The target is a secretion protein from Microvirgula, with this sequence: MNTTPIDTVTPFLAAHGIIAGTACLGRSDVVIGRRICLPALVLVYRQEGGELIVCDLAAGVQGGAVRAFLQLVRMLAAGVPQLQRIRGLFLERASDPALSRARARLARILEVKGACWQPVAGDDWLVYTLPGKGPDQCR

The starting binder is a nanobody, numbered sequentially along its chain rather than by an antibody scheme: EVQLVESGGGLVQPGGSLRLSCAASGGTSSSPIWGWFRQAPGKEREFVAAIYSSLGITAYADSVKGRFTISADNSKNTAYLQMNSLKPEDTAVYYCAKKTLFGYDDWGQGTLVTVSS

Predicted structure:
């Protein structure tokens, strides 16, 4: 019997009027995760256990993507008790200076809050333990 | 400003194998996905394979499943396409891409693969 991974984030967002679509790899039917589009922020995520994985993140049509992401994290931390960590791949620096600056600013804010970089498969991931869920500092 | 350069194309007999490489240079890319596409003369470009290597997720077109394998070495900023059991219908120019989940893509110039007796 298949066990379906628990996804508590998607129903929570739906209860708050945020409807997630599906994001697939290339032009295939292979699902990467769920996609939400907010005025300031576009996010593809997947939930694995107590971990929310940010698969891709971009600015929306309005400004304030960093603030919007941090507000989303705060909302999830308060409303989805199963979540313990958020991790994201913020290492890549495109030749898009505005995107690179926004990602660098977000990473710095999260590091001040206790996030740390961890290598996975040749890329560095930023891992942020939500408040009250574990140690405040990375090892 | 990212530049993608494919290599490894050539002429091969049916049933043979080739390994394509795609090296990225000129800076880092914020695109988490490598893709391979191909275009035969007179046909539309078609999807071949993609990989999100840091999540361990791959996808293949039905026509190449079981014969082709995509891989990546992000420390070398390089992706690969191992092509086995090649058929004449695999003849095409093969393009690599670095892709986001939001439609931004960088493309290479292509490498020709010819499968014929």
């Amino acid at each position: 019997m298949n066990t379906t991974p628990i996804d508590t984030v998607t129903p929570f967002l739906a209860a708050h009027g945020i409807i997630a679509g599906t994001a697939c790899l290339g032009r295939s039917d292979v699902v990467i995760g769920r996609r939400i589009c907010l005025p300031a922020l576009v996010l593809v995520y997947r939930q694995e256990g107590g971990e929310l994985i940010v698969c891709d993140l971009a600015a929306g049509v309005q400004g304030g993507a960093v603030r919007a992401f941090l507000q989303l994290v705060r909302m999830l931390a308060a409303g989805v008790p199963q979540l313990q960590r958020i991790r994201g791949l913020f290492l890549e620096r495109a030749s898009d200076p505005a995107l690179s600056r926004a990602r660098a600013r977000l990473a710095r804010i999260l590091e001040v809050k206790g996030a740390c970089w961890q290598p996975v498969a040749g890329d560095d991931w930023l891992v942020y333990t939500l408040p009250g869920k574990g140690p405040d500092q990375c090892r | 400003e990212v530049q993608l350069v494919e290599s490894g194309g050539g002429l091969v007999q049916p049933g043979g194998s080739l390994r394509l490489s795609c090296a990225a240079s000129g800076g880092t890319s914020s695109s988490p996905i490598w893709g391979w596409f191909r275009q035969a003369p007179g046909k539309e470009r078609e999807f071949v394979a993609a990989i999100y290597s840091s999540l361990g997720i791959t996808a293949y077109a039905d026509s190449v499943k079981g014969r082709f394998t995509i891989s990546a070495d992000n420390s070398k900023n390089t992706a690969y396409l191992q092509m086995n059991s090649l058929k004449p219908e695999d003849t095409a120019v093969y393009y690599c891409a670095k892709k986001t989940l939001f439609g931004y893509d960088d493309w290479g110039q292509g490498t020709l693969v010819t499968v014929s007796s």

The starting site lies mainly on the target's strands and adjoining loops. Binder CDR2 covers target Leu25, Ile32, Cys55 and Trp125, while CDR3 rests on a largely hydrophobic patch around target Val42, Val44 and Ala58. Nothing here is measured: all structures and binding effects are computed. Each variant is built on the incumbent, the best design so far.

## Variant 1: positions 32 and 101

Histidine goes in place of Pro32, which grazes target Cys55, Asp56 and Leu89, and tyrosine in place of Leu101, which packs against target Ile32, Val44, Cys55 and Asp56. With both in place, predicted binding falls sharply. No reliable pose emerges. Larger rings may crowd this area, but the two edits cannot be separated.

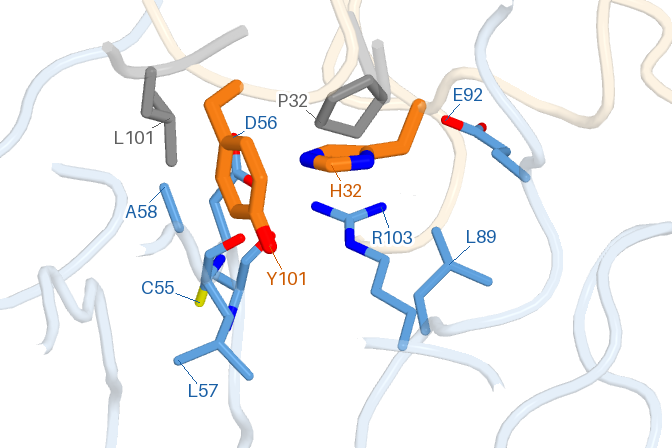
His32 and Tyr101 laid onto the earlier pose near target Cys55, Asp56 and Leu89, with old side chains gray, new ones orange and target residues blue. Dashes in these pictures mark polar contacts in a single prediction; the discussion ignores those that don't recur across predictions.

## Variant 2: position 100

Alanine goes in place of Thr100, which brushes target Asp56. In this variant, predicted recognition is poorer than in the incumbent. Ala100 makes only faint contacts, and neighboring Leu101 loses target Ile32, Cys55 and its backbone hydrogen bond to Arg35. The branched threonine may help hold CDR3 in shape.

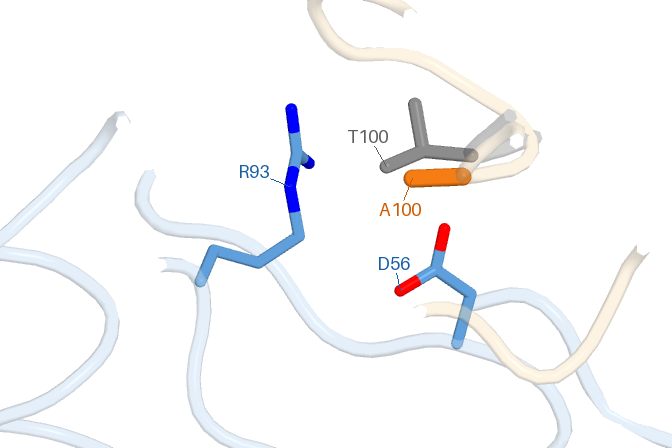
Alanine in place of Thr100, with target Asp56 and Arg93.

## Variant 3: position 30

Glycine goes in place of CDR1's Ser30, which lightly touches target Glu92, Arg93 and Arg103. According to the prediction, this variant binds better and becomes the incumbent. Gly30 forms a backbone-to-backbone hydrogen bond with target Glu92, Thr28 forms another with target Ala94, and the Ser29 backbone bonds to target Arg93. Glycine's small size and flexibility probably let the two loops meet, outweighing a couple of contacts lost elsewhere.

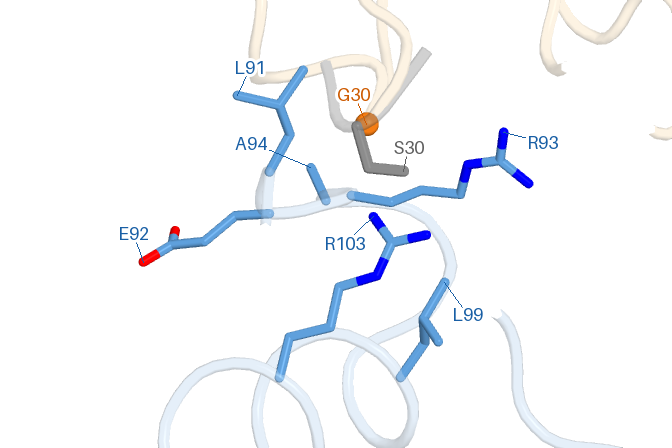
Glycine in place of Ser30, with target Glu92, Arg93 and Ala94.

## Variant 4: position 52

Methionine goes in place of Tyr52, which hydrogen-bonds to the backbone of target Cys55 and packs against Leu89 and Trp125. As I read the prediction, this is a large loss for binding. The model finds no convincing placement. Methionine is hydrophobic, but probably cannot substitute for a rigid ring tipped with a hydroxyl.

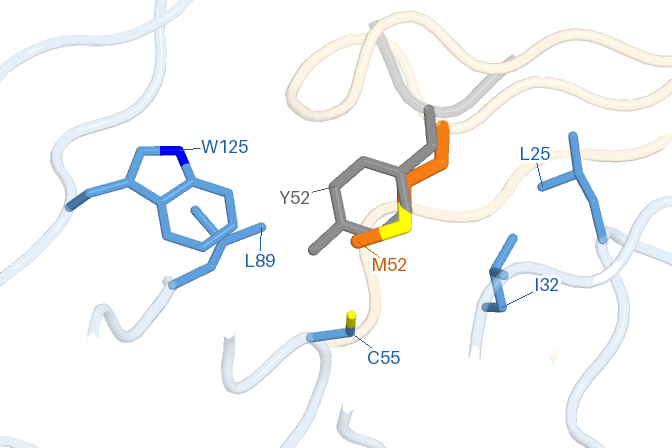
Methionine in place of Tyr52, with target Cys55, Leu89 and Trp125.

## Variant 5: position 105

Isoleucine goes in place of Asp105, which forms a salt bridge with target Arg93. With this edit applied, predicted binding is enhanced, and the variant becomes the incumbent. Ile105 has no persistent target contact. Binder Tyr52 regains packing on target Cys55, while other contacts come and go. These shifts do not clearly explain the gain, though the salt bridge appears dispensable.

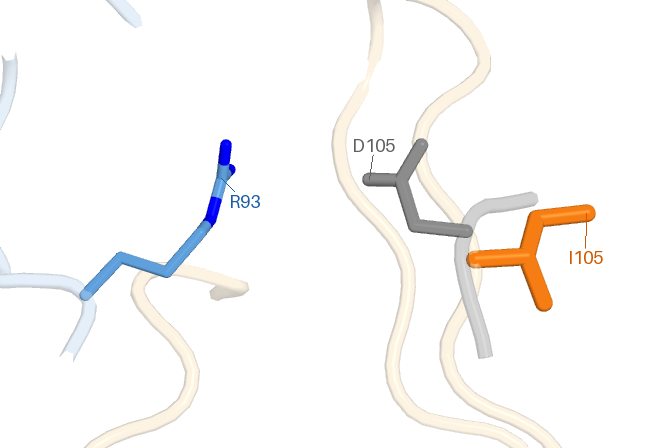
Isoleucine in place of Asp105, with target Arg93.

## Variant 6: position 30

Isoleucine goes in place of Gly30, the backbone partner of target Glu92. With isoleucine there, computed binding drops steeply. Ile30 packs against target Glu92 and Arg93, but the hydrogen bonds from binder residues 28 to 30 disappear. The branched side chain likely holds the backbones apart.

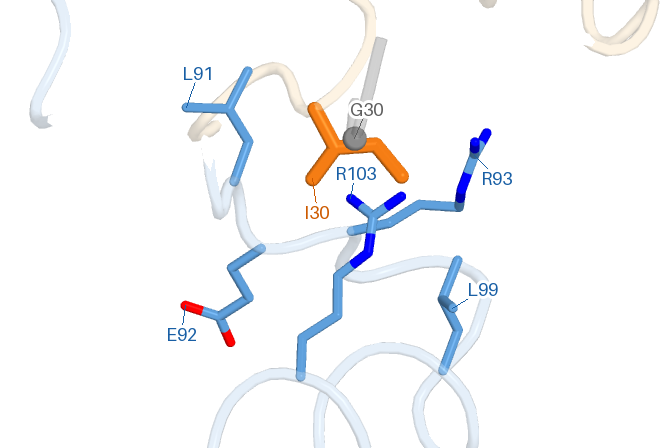
Isoleucine in place of Gly30, with target Leu91, Glu92 and Arg93.

## Variant 7: position 104

Arginine goes in place of Tyr104, which packs against target Arg93 and hydrogen-bonds to Ser95. In the arginine variant, modelled recognition is far poorer than in the incumbent. Arg104 only skims those residues, and CDR1 loses its bonds to target Arg93 and Ala94. An aromatic ring suits an arginine neighbor, whereas another positive charge probably repels it.

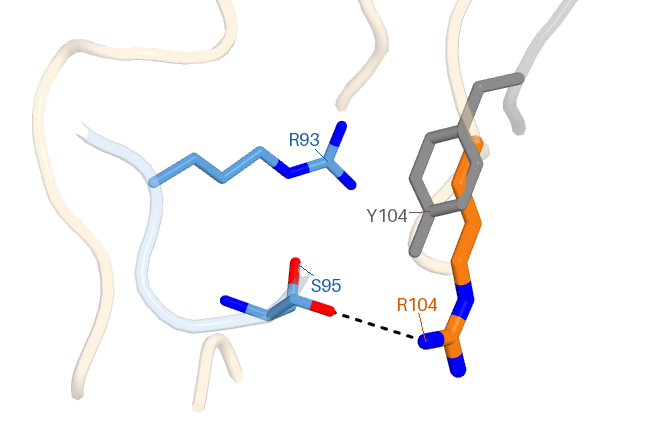
Arginine in place of Tyr104, with target Arg93 and Ser95.

## Variant 8: positions 51 and 57

Lysine goes in place of Ile51, which grazes target Leu25, and phenylalanine in place of Ile57, which packs against target Leu25 and Ile32. The prediction has this variant binding far worse than the incumbent. Its pose is uncertain. The new charge could disturb CDR2, or the ring could overfill the hydrophobic contact; neither is tested alone.

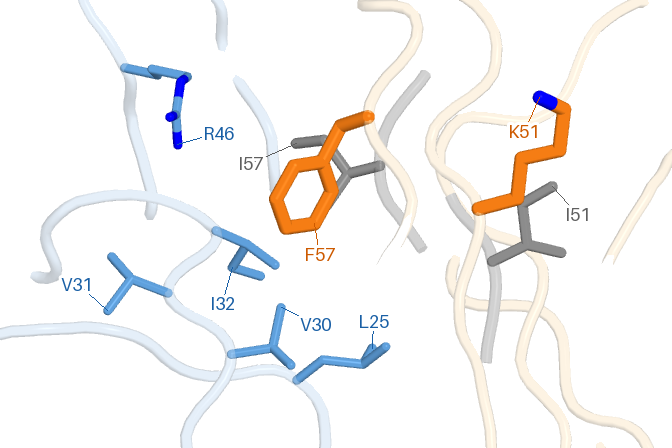
Lys51 and Phe57, with target Leu25, Val30 and Ile32.

## Variant 9: positions 28 and 31

Glutamine goes in place of Thr28, which hydrogen-bonds to the backbones of target Glu92 and Ala94, and isoleucine in place of Ser31, which brushes target Leu91 and Arg93. I see the pair as a predicted loss for binding. Gln28 keeps neither bond. Ile31 packs against target Arg93, while binder Ser29 and Tyr104 lose their hold on it. Added bulk from either edit may unsettle the pairing of the loops.

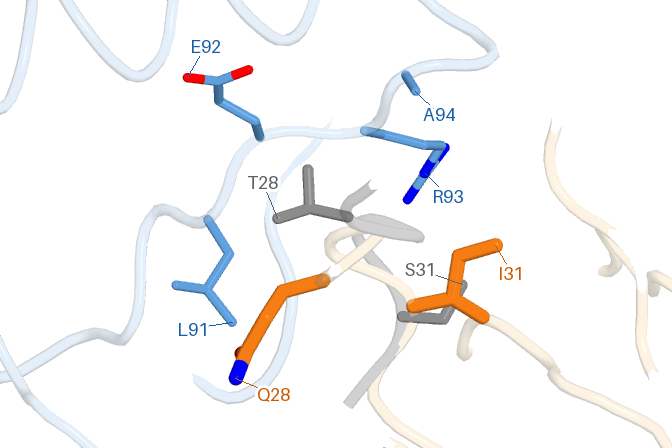
Gln28 and Ile31, with target Leu91, Glu92, Arg93 and Ala94.

## Variant 10: position 52

Arginine goes in place of Tyr52, which sits among target Ile32, Cys55, Leu89 and Trp125. With arginine applied, binding is expected to be greatly reduced. No dependable pose results. Arginine can donate hydrogen bonds, but it lacks the ring and probably pays heavily for bringing charge into nonpolar surroundings.

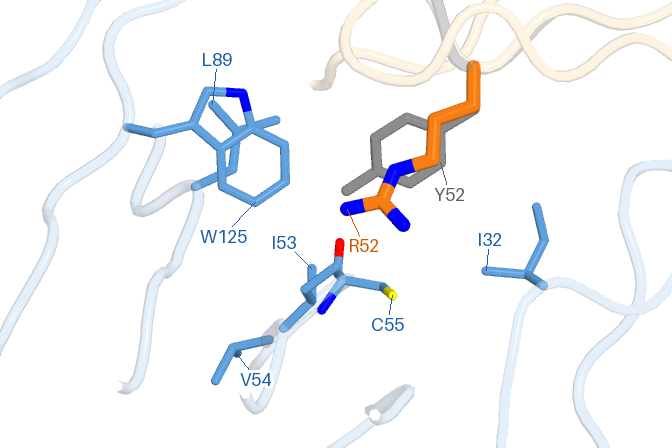
Arginine in place of Tyr52, laid onto the earlier pose near target Ile32, Cys55, Leu89 and Trp125.

## Variant 11: position 30

Aspartate goes in place of Gly30, which pairs with the backbone of target Glu92. With aspartate in place, predicted binding falls. Asp30 packs against target Arg93 without forming a salt bridge, and the CDR1 backbone bonds to target Glu92, Arg93 and Ala94 are lost. As with serine and isoleucine, the side chain seems to obstruct close approach.

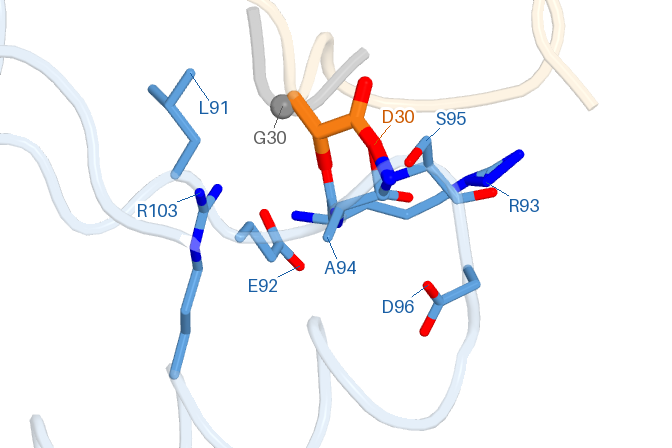
Aspartate in place of Gly30, with target Glu92, Arg93 and Ala94.

## Variant 12: positions 54 and 99

Glycine goes in place of Ser54, which packs against target Trp125, and glutamine in place of Lys99, which grazes target Gly26. In this variant, predicted recognition improves, and it becomes the incumbent. Both new residues touch the target only lightly. Binder Leu55 gains packing on target Ile32, while Tyr104 loses its bond to target Ser95. Glycine may ease the CDR2 turn, or removing a positive charge near target Arg27 may help; the credit cannot be divided.

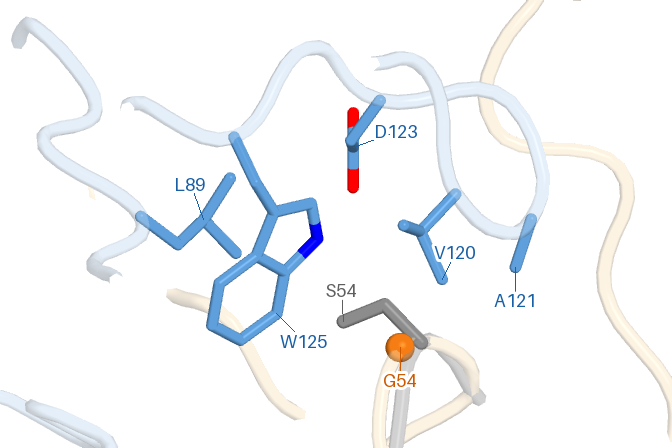
Glycine in place of Ser54, with target Val120, Ala121 and Trp125.

## Variant 13: position 51

Threonine goes in place of Ile51, which has marginal contact with target Leu25. According to the prediction, this variant binds about as well as the incumbent, which stays. Thr51 makes the same faint contact. A smaller, uncharged, branched residue seems tolerable here.

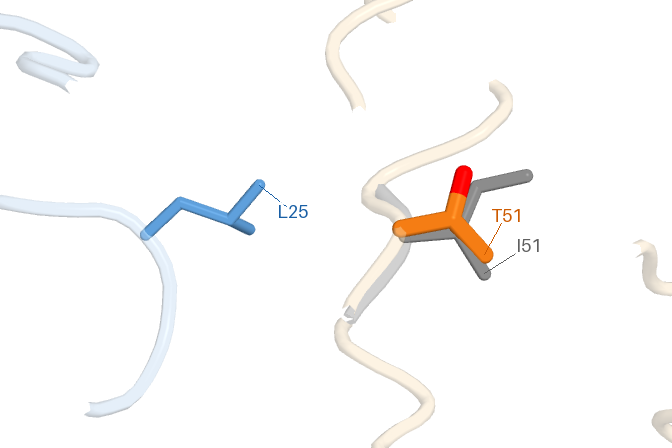
Threonine in place of Ile51, with target Leu25.

## Variant 14: positions 29 and 30

Valine goes in place of Ser29 and serine in place of Gly30, whose backbones bond to target Arg93 and Glu92 respectively. The way I see the model, this is a loss for binding. Both new residues lie by target Leu91, and both bonds vanish, along with that from binder Thr28 to target Ala94. This fits a preference for glycine at position 30, although valine may contribute.

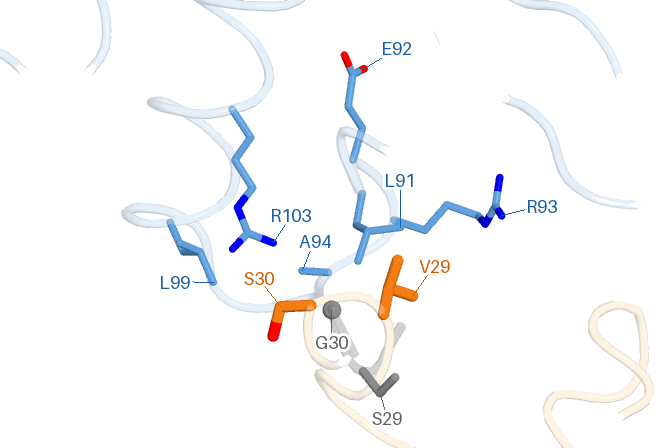
Val29 and Ser30, with target Leu91, Glu92, Arg93 and Ala94.

## Variant 15: position 52

Arginine goes in place of Tyr52 again, now on the incumbent carrying Gly54 and Gln99, where the tyrosine keeps the same contacts around target Cys55. With this edit applied, predicted binding is severely reduced. Again no pose is trustworthy, suggesting that the intervening edits leave the need for tyrosine unchanged.

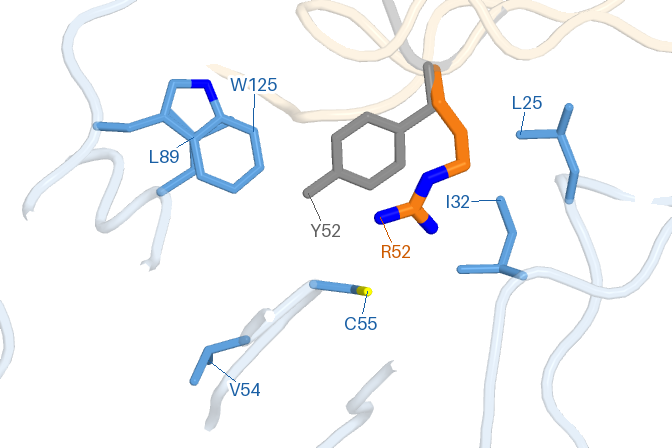
Arginine in place of Tyr52, laid onto the earlier pose near target Ile32, Cys55, Leu89 and Trp125.

## Variant 16: position 101

Tryptophan goes in place of Leu101, which packs against target Ile32, Val44, Cys55 and Asp56 and bonds through its backbone to Arg35 and Asp56. With tryptophan in place, modelled binding falls. Trp101 keeps that packing, reaches target Ala23 and bonds to the Cys24 backbone, but loses the bond to Asp56. Binder Asn74 also loses target Ala121 and Gly122. The larger ring may fit only by shifting the binder.

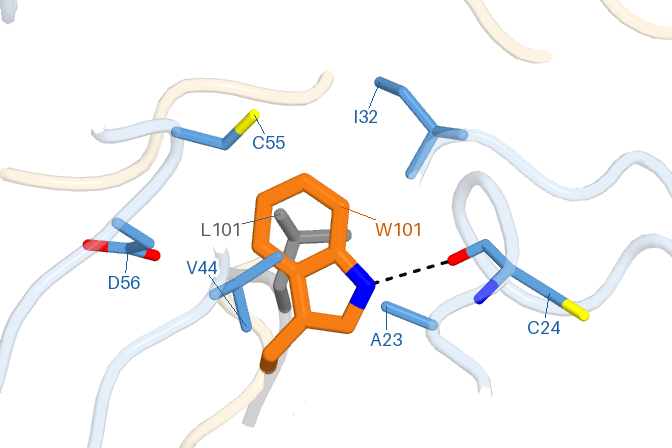
Tryptophan in place of Leu101, with target Ala23, Cys24, Ile32, Val44 and Asp56.

## Variant 17: position 102

Isoleucine goes in place of Phe102, which covers target Val42 to Val44 and Asp56 to Ala58. In this variant, predicted recognition roughly equals that of the incumbent, which stays. Ile102 retains only target Asp56 and Ala58. Binder Tyr104 gains a hydrogen bond to target Asp96, and binder Asp106 a salt bridge to target Arg93, perhaps offsetting the lost packing.

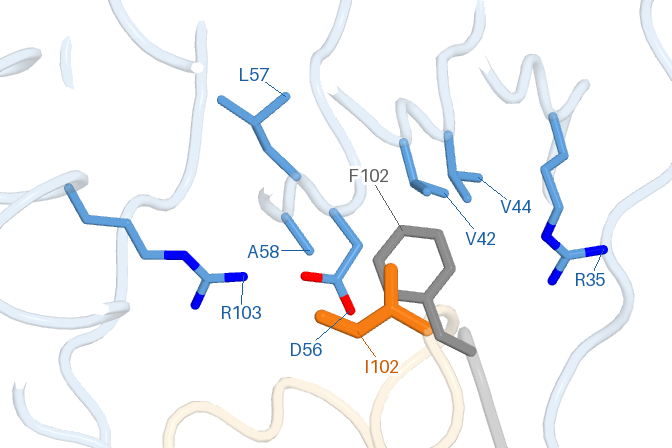
Isoleucine in place of Phe102, with target Val42, Val44, Asp56 and Ala58.

## Variant 18: position 53

Threonine goes in place of Ser53, which brushes target Ala121. According to the prediction, binding barely differs from the incumbent's, and the edit is not kept. Thr53 packs against target Ala121, while binder Asn74 loses its bond to that residue's backbone. The two changes may cancel.

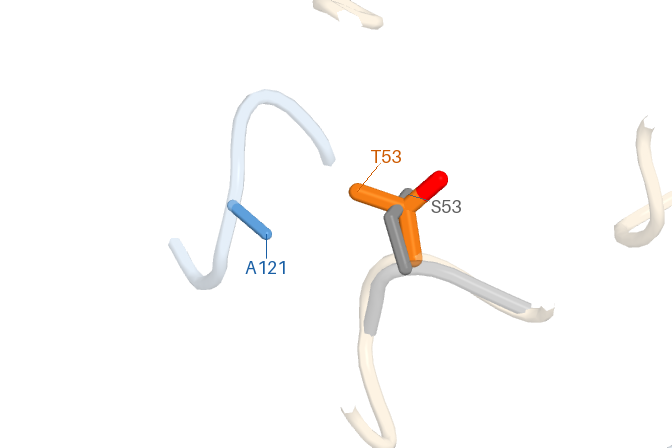
Threonine in place of Ser53, with target Ala121.

## The resulting design

The best design is variant 12, carrying Gly30, Gly54, Gln99 and Ile105: EVQLVESGGGLVQPGGSLRLSCAASGGTSGSPIWGWFRQAPGKEREFVAAIYSGLGITAYADSVKGRFTISADNSKNTAYLQMNSLKPEDTAVYYCAKQTLFGYIDWGQGTLVTVSS

It is predicted to bind far better than the starting nanobody, and its modelled interface is confident.

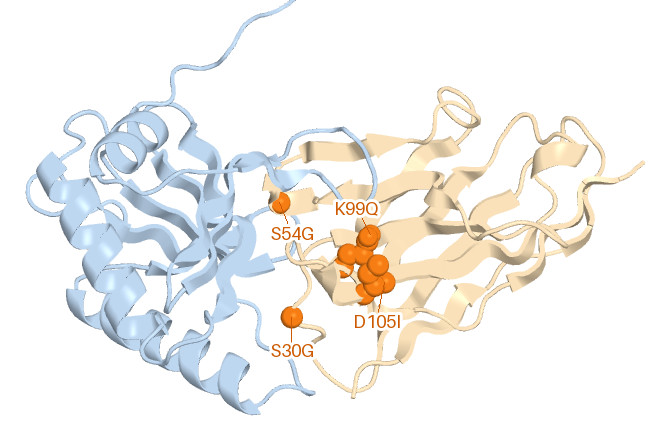
The final complex, with the target pale blue, the binder pale orange and side chains that differ from the start as orange spheres.

## What the target wants

The predictions favor tyrosine at binder position 52, packing among target Ile32, Leu89 and Trp125 while bonding to the Cys55 backbone. They favor glycine at 30, with Thr28 and Ser29 beside it, so that CDR1 can hydrogen-bond along target Glu92 to Ala94. In CDR3 they favor threonine at 100, leucine at 101 and tyrosine at 104 against target Arg93. Position 102 accepts phenylalanine or isoleucine, and 105 does better with isoleucine than aspartate. Gly54 and Gln99 are supported only as a pair.

Binder Ile33, Ala50, Leu55, Ile57 and Ala59 supply nonpolar cover around target Leu25 and Ile32, and Asn74 bonds to target Ala121 and Asp123, though none is tested alone.

The predictions argue against methionine or arginine at 52, a side chain at 30, arginine at 104 and tryptophan at 101. Extra side-chain packing tends not to pay here when it costs backbone hydrogen bonds.